Biochemist: Which surface of the target are we trying to cover?

Structural biologist: A patch of strands, loops and a short helical stretch on ribosome-recycling factor from Chloroflexota. All structures and binding effects here are computed from modelled interfaces rather than measured.

Biochemist: The target sequence is: MTTEILEDARRRMQGAIDALNRDLAGYRTNRASPALVENIMVDYYGTETPLSQVGSISVGDARMLVIQLWDAAAVQGVERALRDADLGMSPQVDGQTVRLVLPVLTEERRRDLVRQMSRRVEEGKVSARNVRRSAQDSLRTLEKDGEESQDVVRRALTTLQDHTDATVGEMDAASKKKEEEVMEV

Our 70-residue minibinder starts as: GLSIEEQLEAAKKAAFELIKELRELAKKAKAAKEAGDEEGAREYERQKKEVIAEWPRYGQRMTRLEQALQ

Modelled complex:
């Protein structure tokens, strides 16, 4: 009984971490990263295809992305999709290579992004704590109803708190790493 | 085992065959759609998507092998 409650809580907390990481990946930085463009949809032989599936995306220097297209037929579709994505960048095409230079974010804009990130991270922590609260209620009900001993429930509550602390710590680590990327000049 | 150069040539050959298959499937899908063959068009589109999904394996391999030859 307690094992099932704890496993469910762990799954839900992992879900909160996964959701946070997906949202954090979307915050723009001064650092060029393939993540900025890899999911842009490109018309490739009449099929909407992620950019990452028609070429390799690498960092050329600090603020430049280099896209090596594997098929010349993809060039025009990629150029059009990149222009339409409104990234604040103009693609420069050279054969099957497409180059993008990122504009520099201002300090004001970077601080604003960090504030948005902090708010999202707190929402993630609230989600993890809500999972803990739900699991705590279930565990205490088992004790109240006599289905588990006081000692078993106390050990389960300790394990639950450890999982919660680890989850919050992981969220803090992800936030710190992304903040450093956003604040990097 | 195969040398880096032989591996690269094999990857290029496989990628070329995928491009040929992709072009043929695109032609068949277009023809089926123009003929009103909705089921046929859907099947060719499905096959086209499968070929596109395999494409990164060969492209990424070619990129890695070319880098190893530098």
């Amino acid at each position: 009984m307690t094992t099932e409650i704890l496993e469910d809580a762990r799954r839900r907390m992992q879900g909160a971490i996964d959701a946070l990481n997906r949202d954090l990946a979307g915050y723009r930085t001064n650092r060029a990263s393939p993540a900025l463009v890899e999911n842009i949809m490109v018309d490739y032989y009449g099929t909407e295809t992620p950019l990452s599936q028609v070429g390799s995306i690498s960092v050329g220097d600090a603020r430049m992305l280099v896209i090596q297209l594997w098929d010349a037929a993809a060039v025009q579709g990629v150029e059009r999709a990149l222009r339409d994505a409104d990234l604040g960048m103009s693609p420069q095409v050279d054969g099957q290579t497409v180059r993008l230079v990122l504009p520099v974010l201002t300090e004001e804009r970077r601080r604003d992004l960090v504030r948005q990130m902090s708010r999202r991270v707190e929402e993630g922590k609230v989600s993890a704590r809500n999972v803990r609260r739900s699991a705590q209620d279930s565990l205490r009900t088992l004790e109240k109803d006599g289905e588990e001993s006081q000692d078993v429930v106390r050990r389960a509550l300790t394990t639950l708190q450890d999982h919660t602390d680890a989850t919050v710590g992981e969220m803090d680590a992800a936030s710190k790493k992304k903040e450093e990327e956003v604040m990097e000049v | 085992g195969l040398s880096i150069e032989e591996q690269l040539e094999a990857a290029k050959k496989a990628a070329f065959e995928l491009i040929k298959e992709l072009r043929e499937l695109a032609k068949k899908a277009k023809a089926a759609k123009e003929a009103g063959d909705e089921e046929g068009a859907r099947e060719y589109e499905r096959q086209k998507k499968e070929v596109i999904a395999e494409w990164p394996r060969y492209g990424q391999r070619m990129t890695r092998l070319e880098q190893a030859l530098q």

Call the best design so far the template. What does K49A, in binder helix 2, do?

Structural biologist: It is predicted to be harmless, but no help. The binder has no reliable placement on the target with either lysine or alanine, so the starting design remains the template.

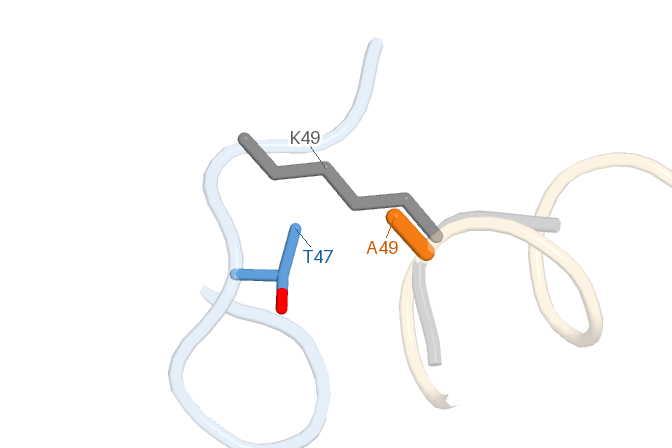
Binder mutation K49A near target T47, with the old side chain gray, the new one orange and the target blue. Dashes in these pictures mark polar contacts in a single prediction; the text goes by what most predictions agree on, which may be fewer bonds.

Biochemist: And A26L, in helix 1?

Structural biologist: Predicted binding is about the same. The larger hydrophobic side chain leaves the docking uncertain, and alanine stays.

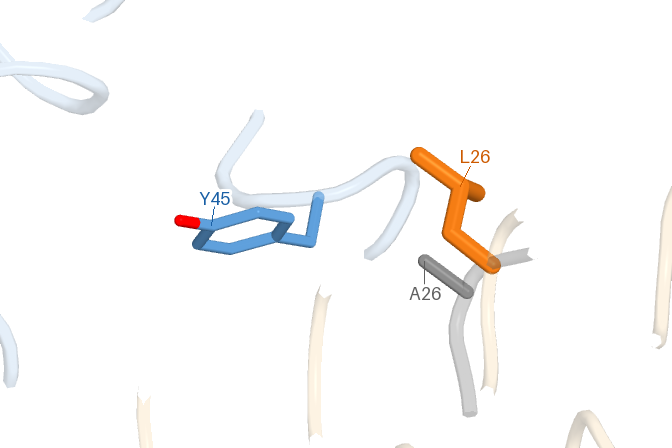
Binder mutation A26L beside target Y45.

Biochemist: What about W55F, in helix 2?

Structural biologist: The modelled interaction gets stronger. The binder now adopts a defined position, with its F55 against target Y44, on a strand, and W70, in a loop. The smaller ring may fit these aromatic neighbours better than tryptophan does. This candidate becomes the template.

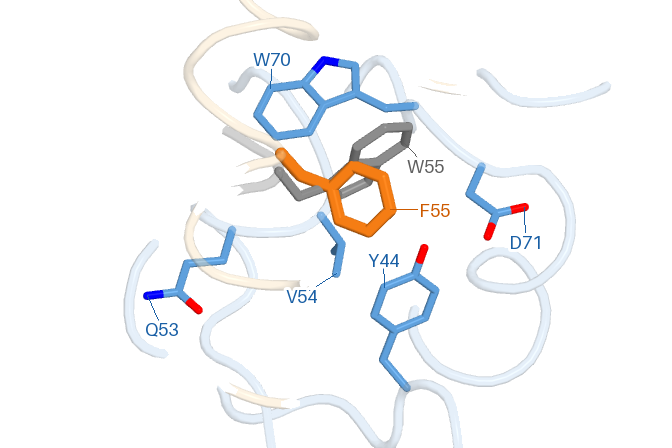
Binder mutation W55F with target Y44, W70 and D71.

Biochemist: How does L22F+K48Y fare, with a mutation in each of those helices?

Structural biologist: Predicted binding is much weaker. In the template, binder L22 rests against target Y44 and Y45, while binder K48 hydrogen-bonds to target T47 and the backbone of Y45. With both replaced by aromatic rings, no dependable docking emerges. Either mutation could be responsible, and neither is kept.

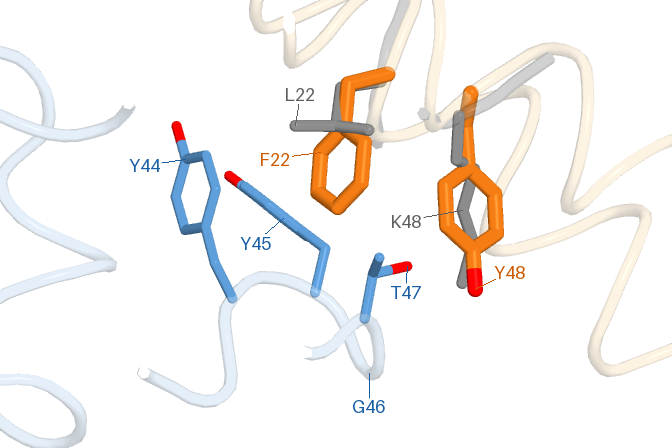
L22F+K48Y laid onto the template's pose, with target Y44, Y45 and T47.

Biochemist: And L22M+I52Q, again in helices 1 and 2?

Structural biologist: The predicted effect is strongly negative. Binder I52 normally lies against target Y44, T47 and T49, and this candidate has no settled placement. A polar amide may suit that strand surface poorly, though I can't separate its effect from the methionine's.

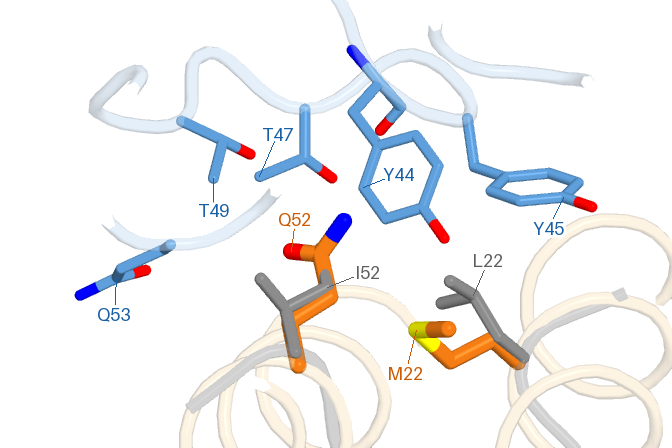
L22M+I52Q overlaid on the template's pose, with target Y44, Y45, T47 and T49.

Biochemist: What happens with K48R alone?

Structural biologist: It is predicted to be very harmful. The binding mode becomes uncertain although the positive charge remains. Perhaps the hydrogen bonds to target Y45 and T47 suit lysine's compact amino group better than arginine's broad, flat guanidinium.

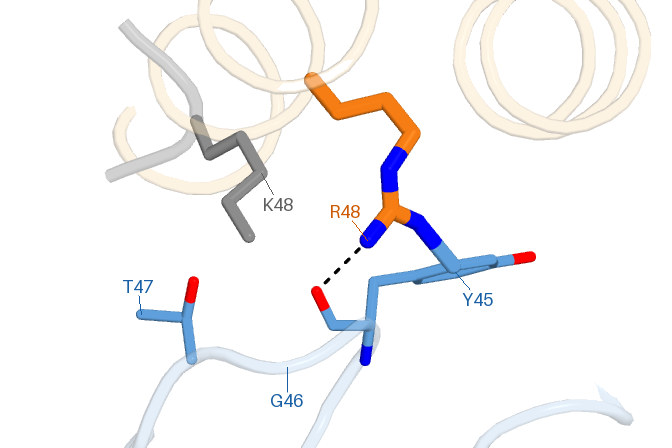
Binder mutation K48R with target Y45, G46 and T47.

Biochemist: And L22Q, back in helix 1?

Structural biologist: The modelled interaction gets far weaker, with no clear docking. This isolates binder position 22, and suggests that target Y44 and Y45 prefer leucine's hydrocarbon surface to a polar amide.

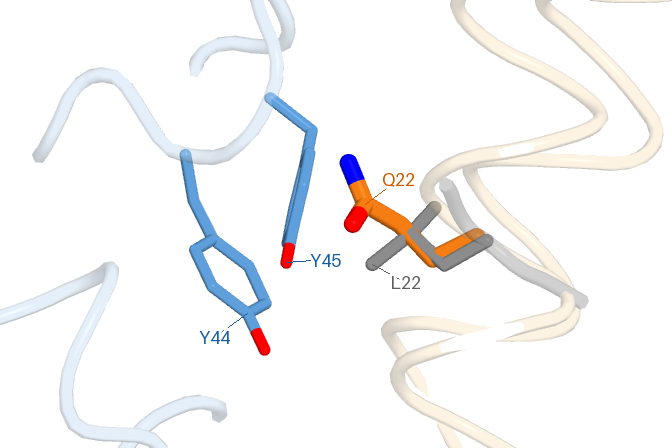
L22Q laid onto the template's pose, beside target Y44 and Y45.

Biochemist: What does L22R do there?

Structural biologist: Its predicted effect is also sharply negative. Arginine can stack on tyrosine rings, but here the binder loses its defined position. A long, charged side chain seems a poor substitute for leucine's packing.

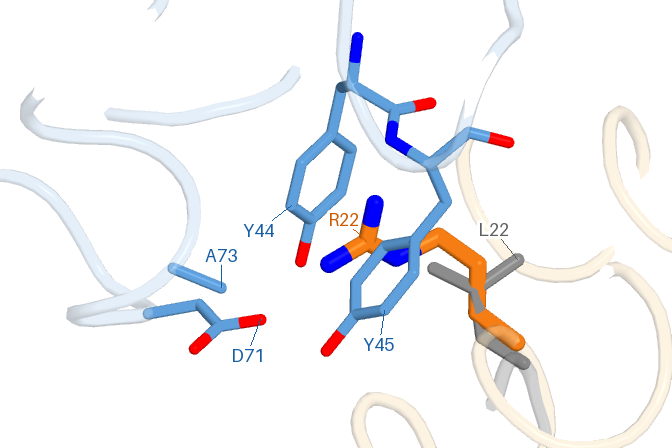
L22R overlaid on the template's pose, with target Y44, Y45 and D71.

Biochemist: How about F55R+G59W, both in helix 2?

Structural biologist: Predicted binding is far weaker. The template's F55 meets target Y44 and W70, and its G59 just grazes W70, whereas this candidate cannot be placed reliably. Losing the phenyl ring, crowding the glycine site, or both could explain it.

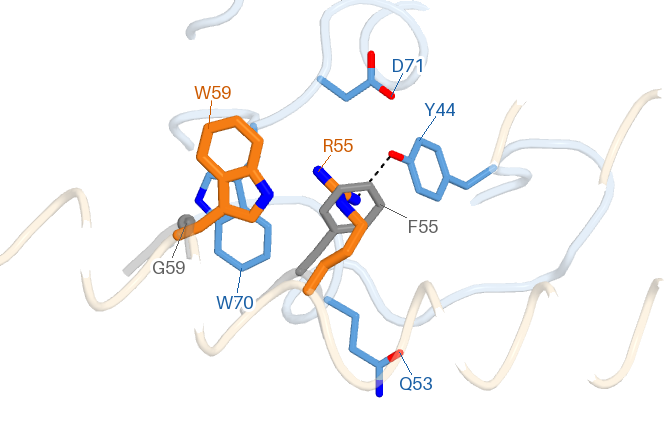
Binder mutations F55R+G59W with target Y44, W70 and D71.

Biochemist: And L22S+P56I, spanning the two helices?

Structural biologist: That pair is predicted to be very harmful. Binder P56 sits against target Q53 and W70 beforehand, and no convincing arrangement remains afterwards. Losing L22 could be enough, so this says little about isoleucine at binder position 56.

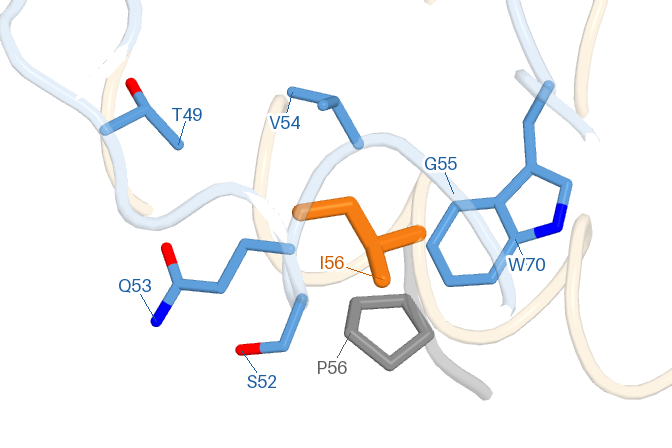
P56I laid onto the template's pose, with target T49, Q53 and W70.

Biochemist: What about L22A by itself?

Structural biologist: The modelled interaction gets much weaker, and the docking is again unresolved. Alanine is nonpolar but probably too short to reach target Y44 and Y45, so size appears to matter too.

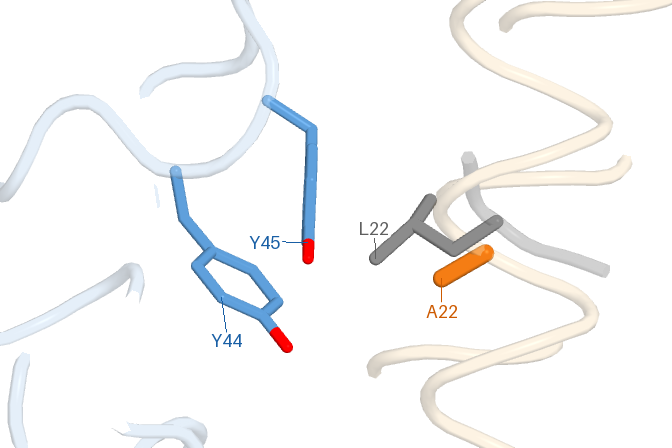
Binder mutation L22A beside target Y44 and Y45.

Biochemist: And G59E, in helix 2?

Structural biologist: The predicted effect is strongly negative. Glycine lightly brushes target W70, and with glutamate the binder finds no clear position. There may be little room for a side chain, especially a charged one. The template still carries only W55F.

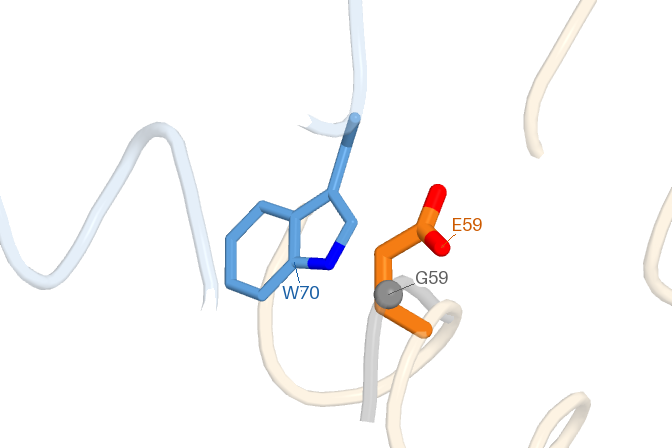
Binder mutation G59E beside target W70.

Biochemist: What comes of A15Q+P56A, in helices 1 and 2?

Structural biologist: Predicted binding is much stronger. Binder A15 has no consistent target contact, while Q15 grazes W70. Binder A56 keeps proline's contact with target Q53 but gives up W70. Elsewhere, binder E45 gains packing against target T47, as does binder F55 against target D71, although binder T63 loses its hydrogen bond to target S56.

Proline tends to distort helices, so alanine may let helix 2 seat better, but neither mutation is examined alone. Both enter the template.

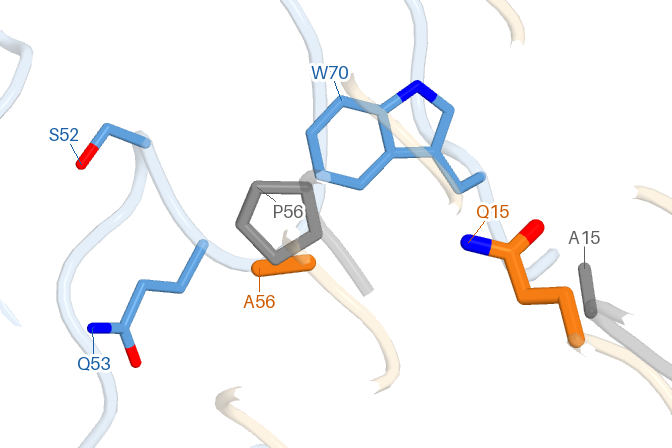
Binder mutations A15Q+P56A with target S52, Q53 and W70.

Biochemist: And Q15V, at that same helix 1 position?

Structural biologist: It is predicted to be helpful. Valine only skims target W70, as glutamine does, so that contact doesn't explain the gain. However, binder M62 now rests against W70 and binder T63 hydrogen-bonds to it, suggesting an indirect adjustment in how the helices sit. V15 joins the template.

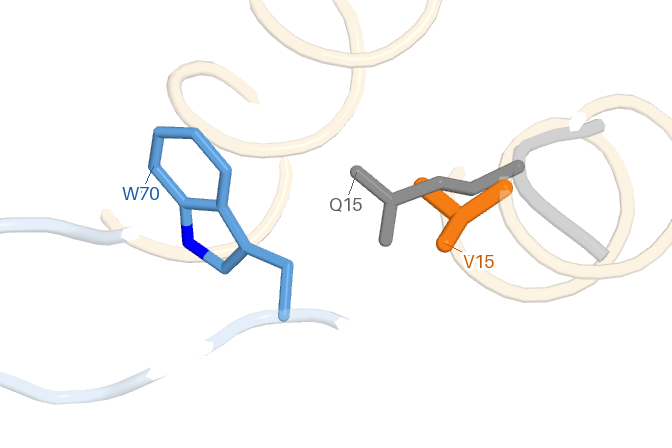
Binder mutation Q15V beside target W70.

Biochemist: How does R23K+A56L fare, in helices 1 and 2?

Structural biologist: The modelled interaction gets far weaker. Binder R23 lies against target Y45, which lysine hardly reaches. Binder L56 keeps target Q53 and adds T49, and binder I52 picks up target Y45. Yet binder E45 and K48 lose their hydrogen bonds to target T47, and K48 also loses its bond to the Y45 backbone. The new packing may come at the expense of that polar network, with either mutation to blame. The template is unchanged.

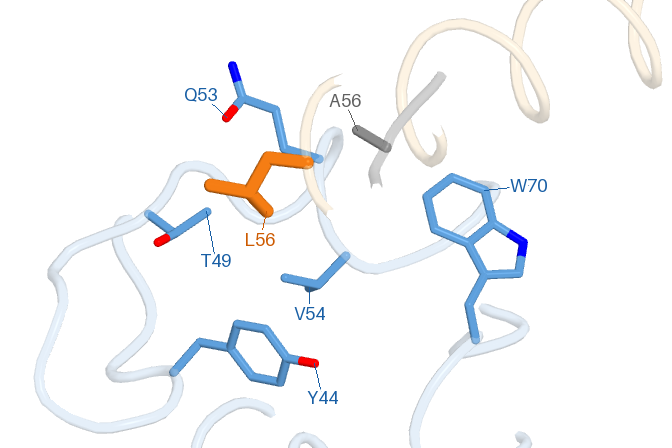
Binder mutation A56L with target T49, Q53 and W70.

Biochemist: Which design is best overall?

Structural biologist: The one carrying A15V+W55F+P56A relative to the start. Its predicted binding is much stronger, and its interface is modelled with confidence.

Its sequence is: GLSIEEQLEAAKKAVFELIKELRELAKKAKAAKEAGDEEGAREYERQKKEVIAEFARYGQRMTRLEQALQ

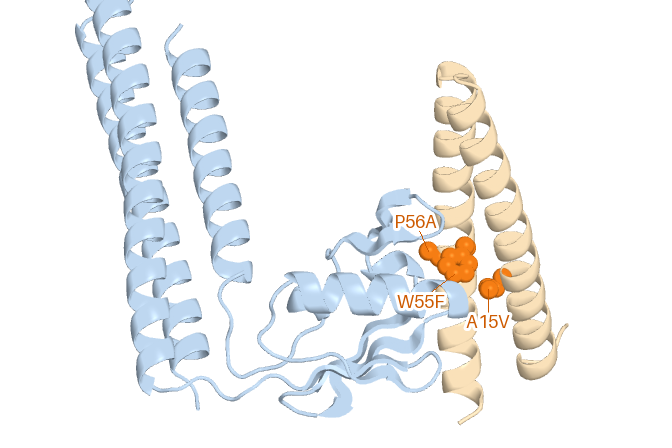
The final complex, with the target pale blue, the binder pale orange and side chains that differ from the start as orange spheres.

Biochemist: So what does this target want from a binder?

Structural biologist: The predictions favor closely fitted packing around its aromatic residues. Binder L22 covers target Y44 and Y45, with binder R23 and A26 also on Y45 and I52 on Y44. Binder F55, preferred over tryptophan, spans target Y44, W70 and D71. Target W70 also takes packing from binder Q60 and M62, and hydrogen bonds with binder T63 and the G59 backbone.

On the polar side, they favor binder K48 bonding to target T47 and the Y45 backbone, alongside binder E45 on T47. Valine suits binder position 15, and the best design has a small, helix-friendly alanine at 56, though its separate contribution is unknown. In the binder, the predictions argue against short, polar or charged residues at 22, arginine at 48 and glutamate at 59, and they suggest caution over extra packing that costs existing hydrogen bonds.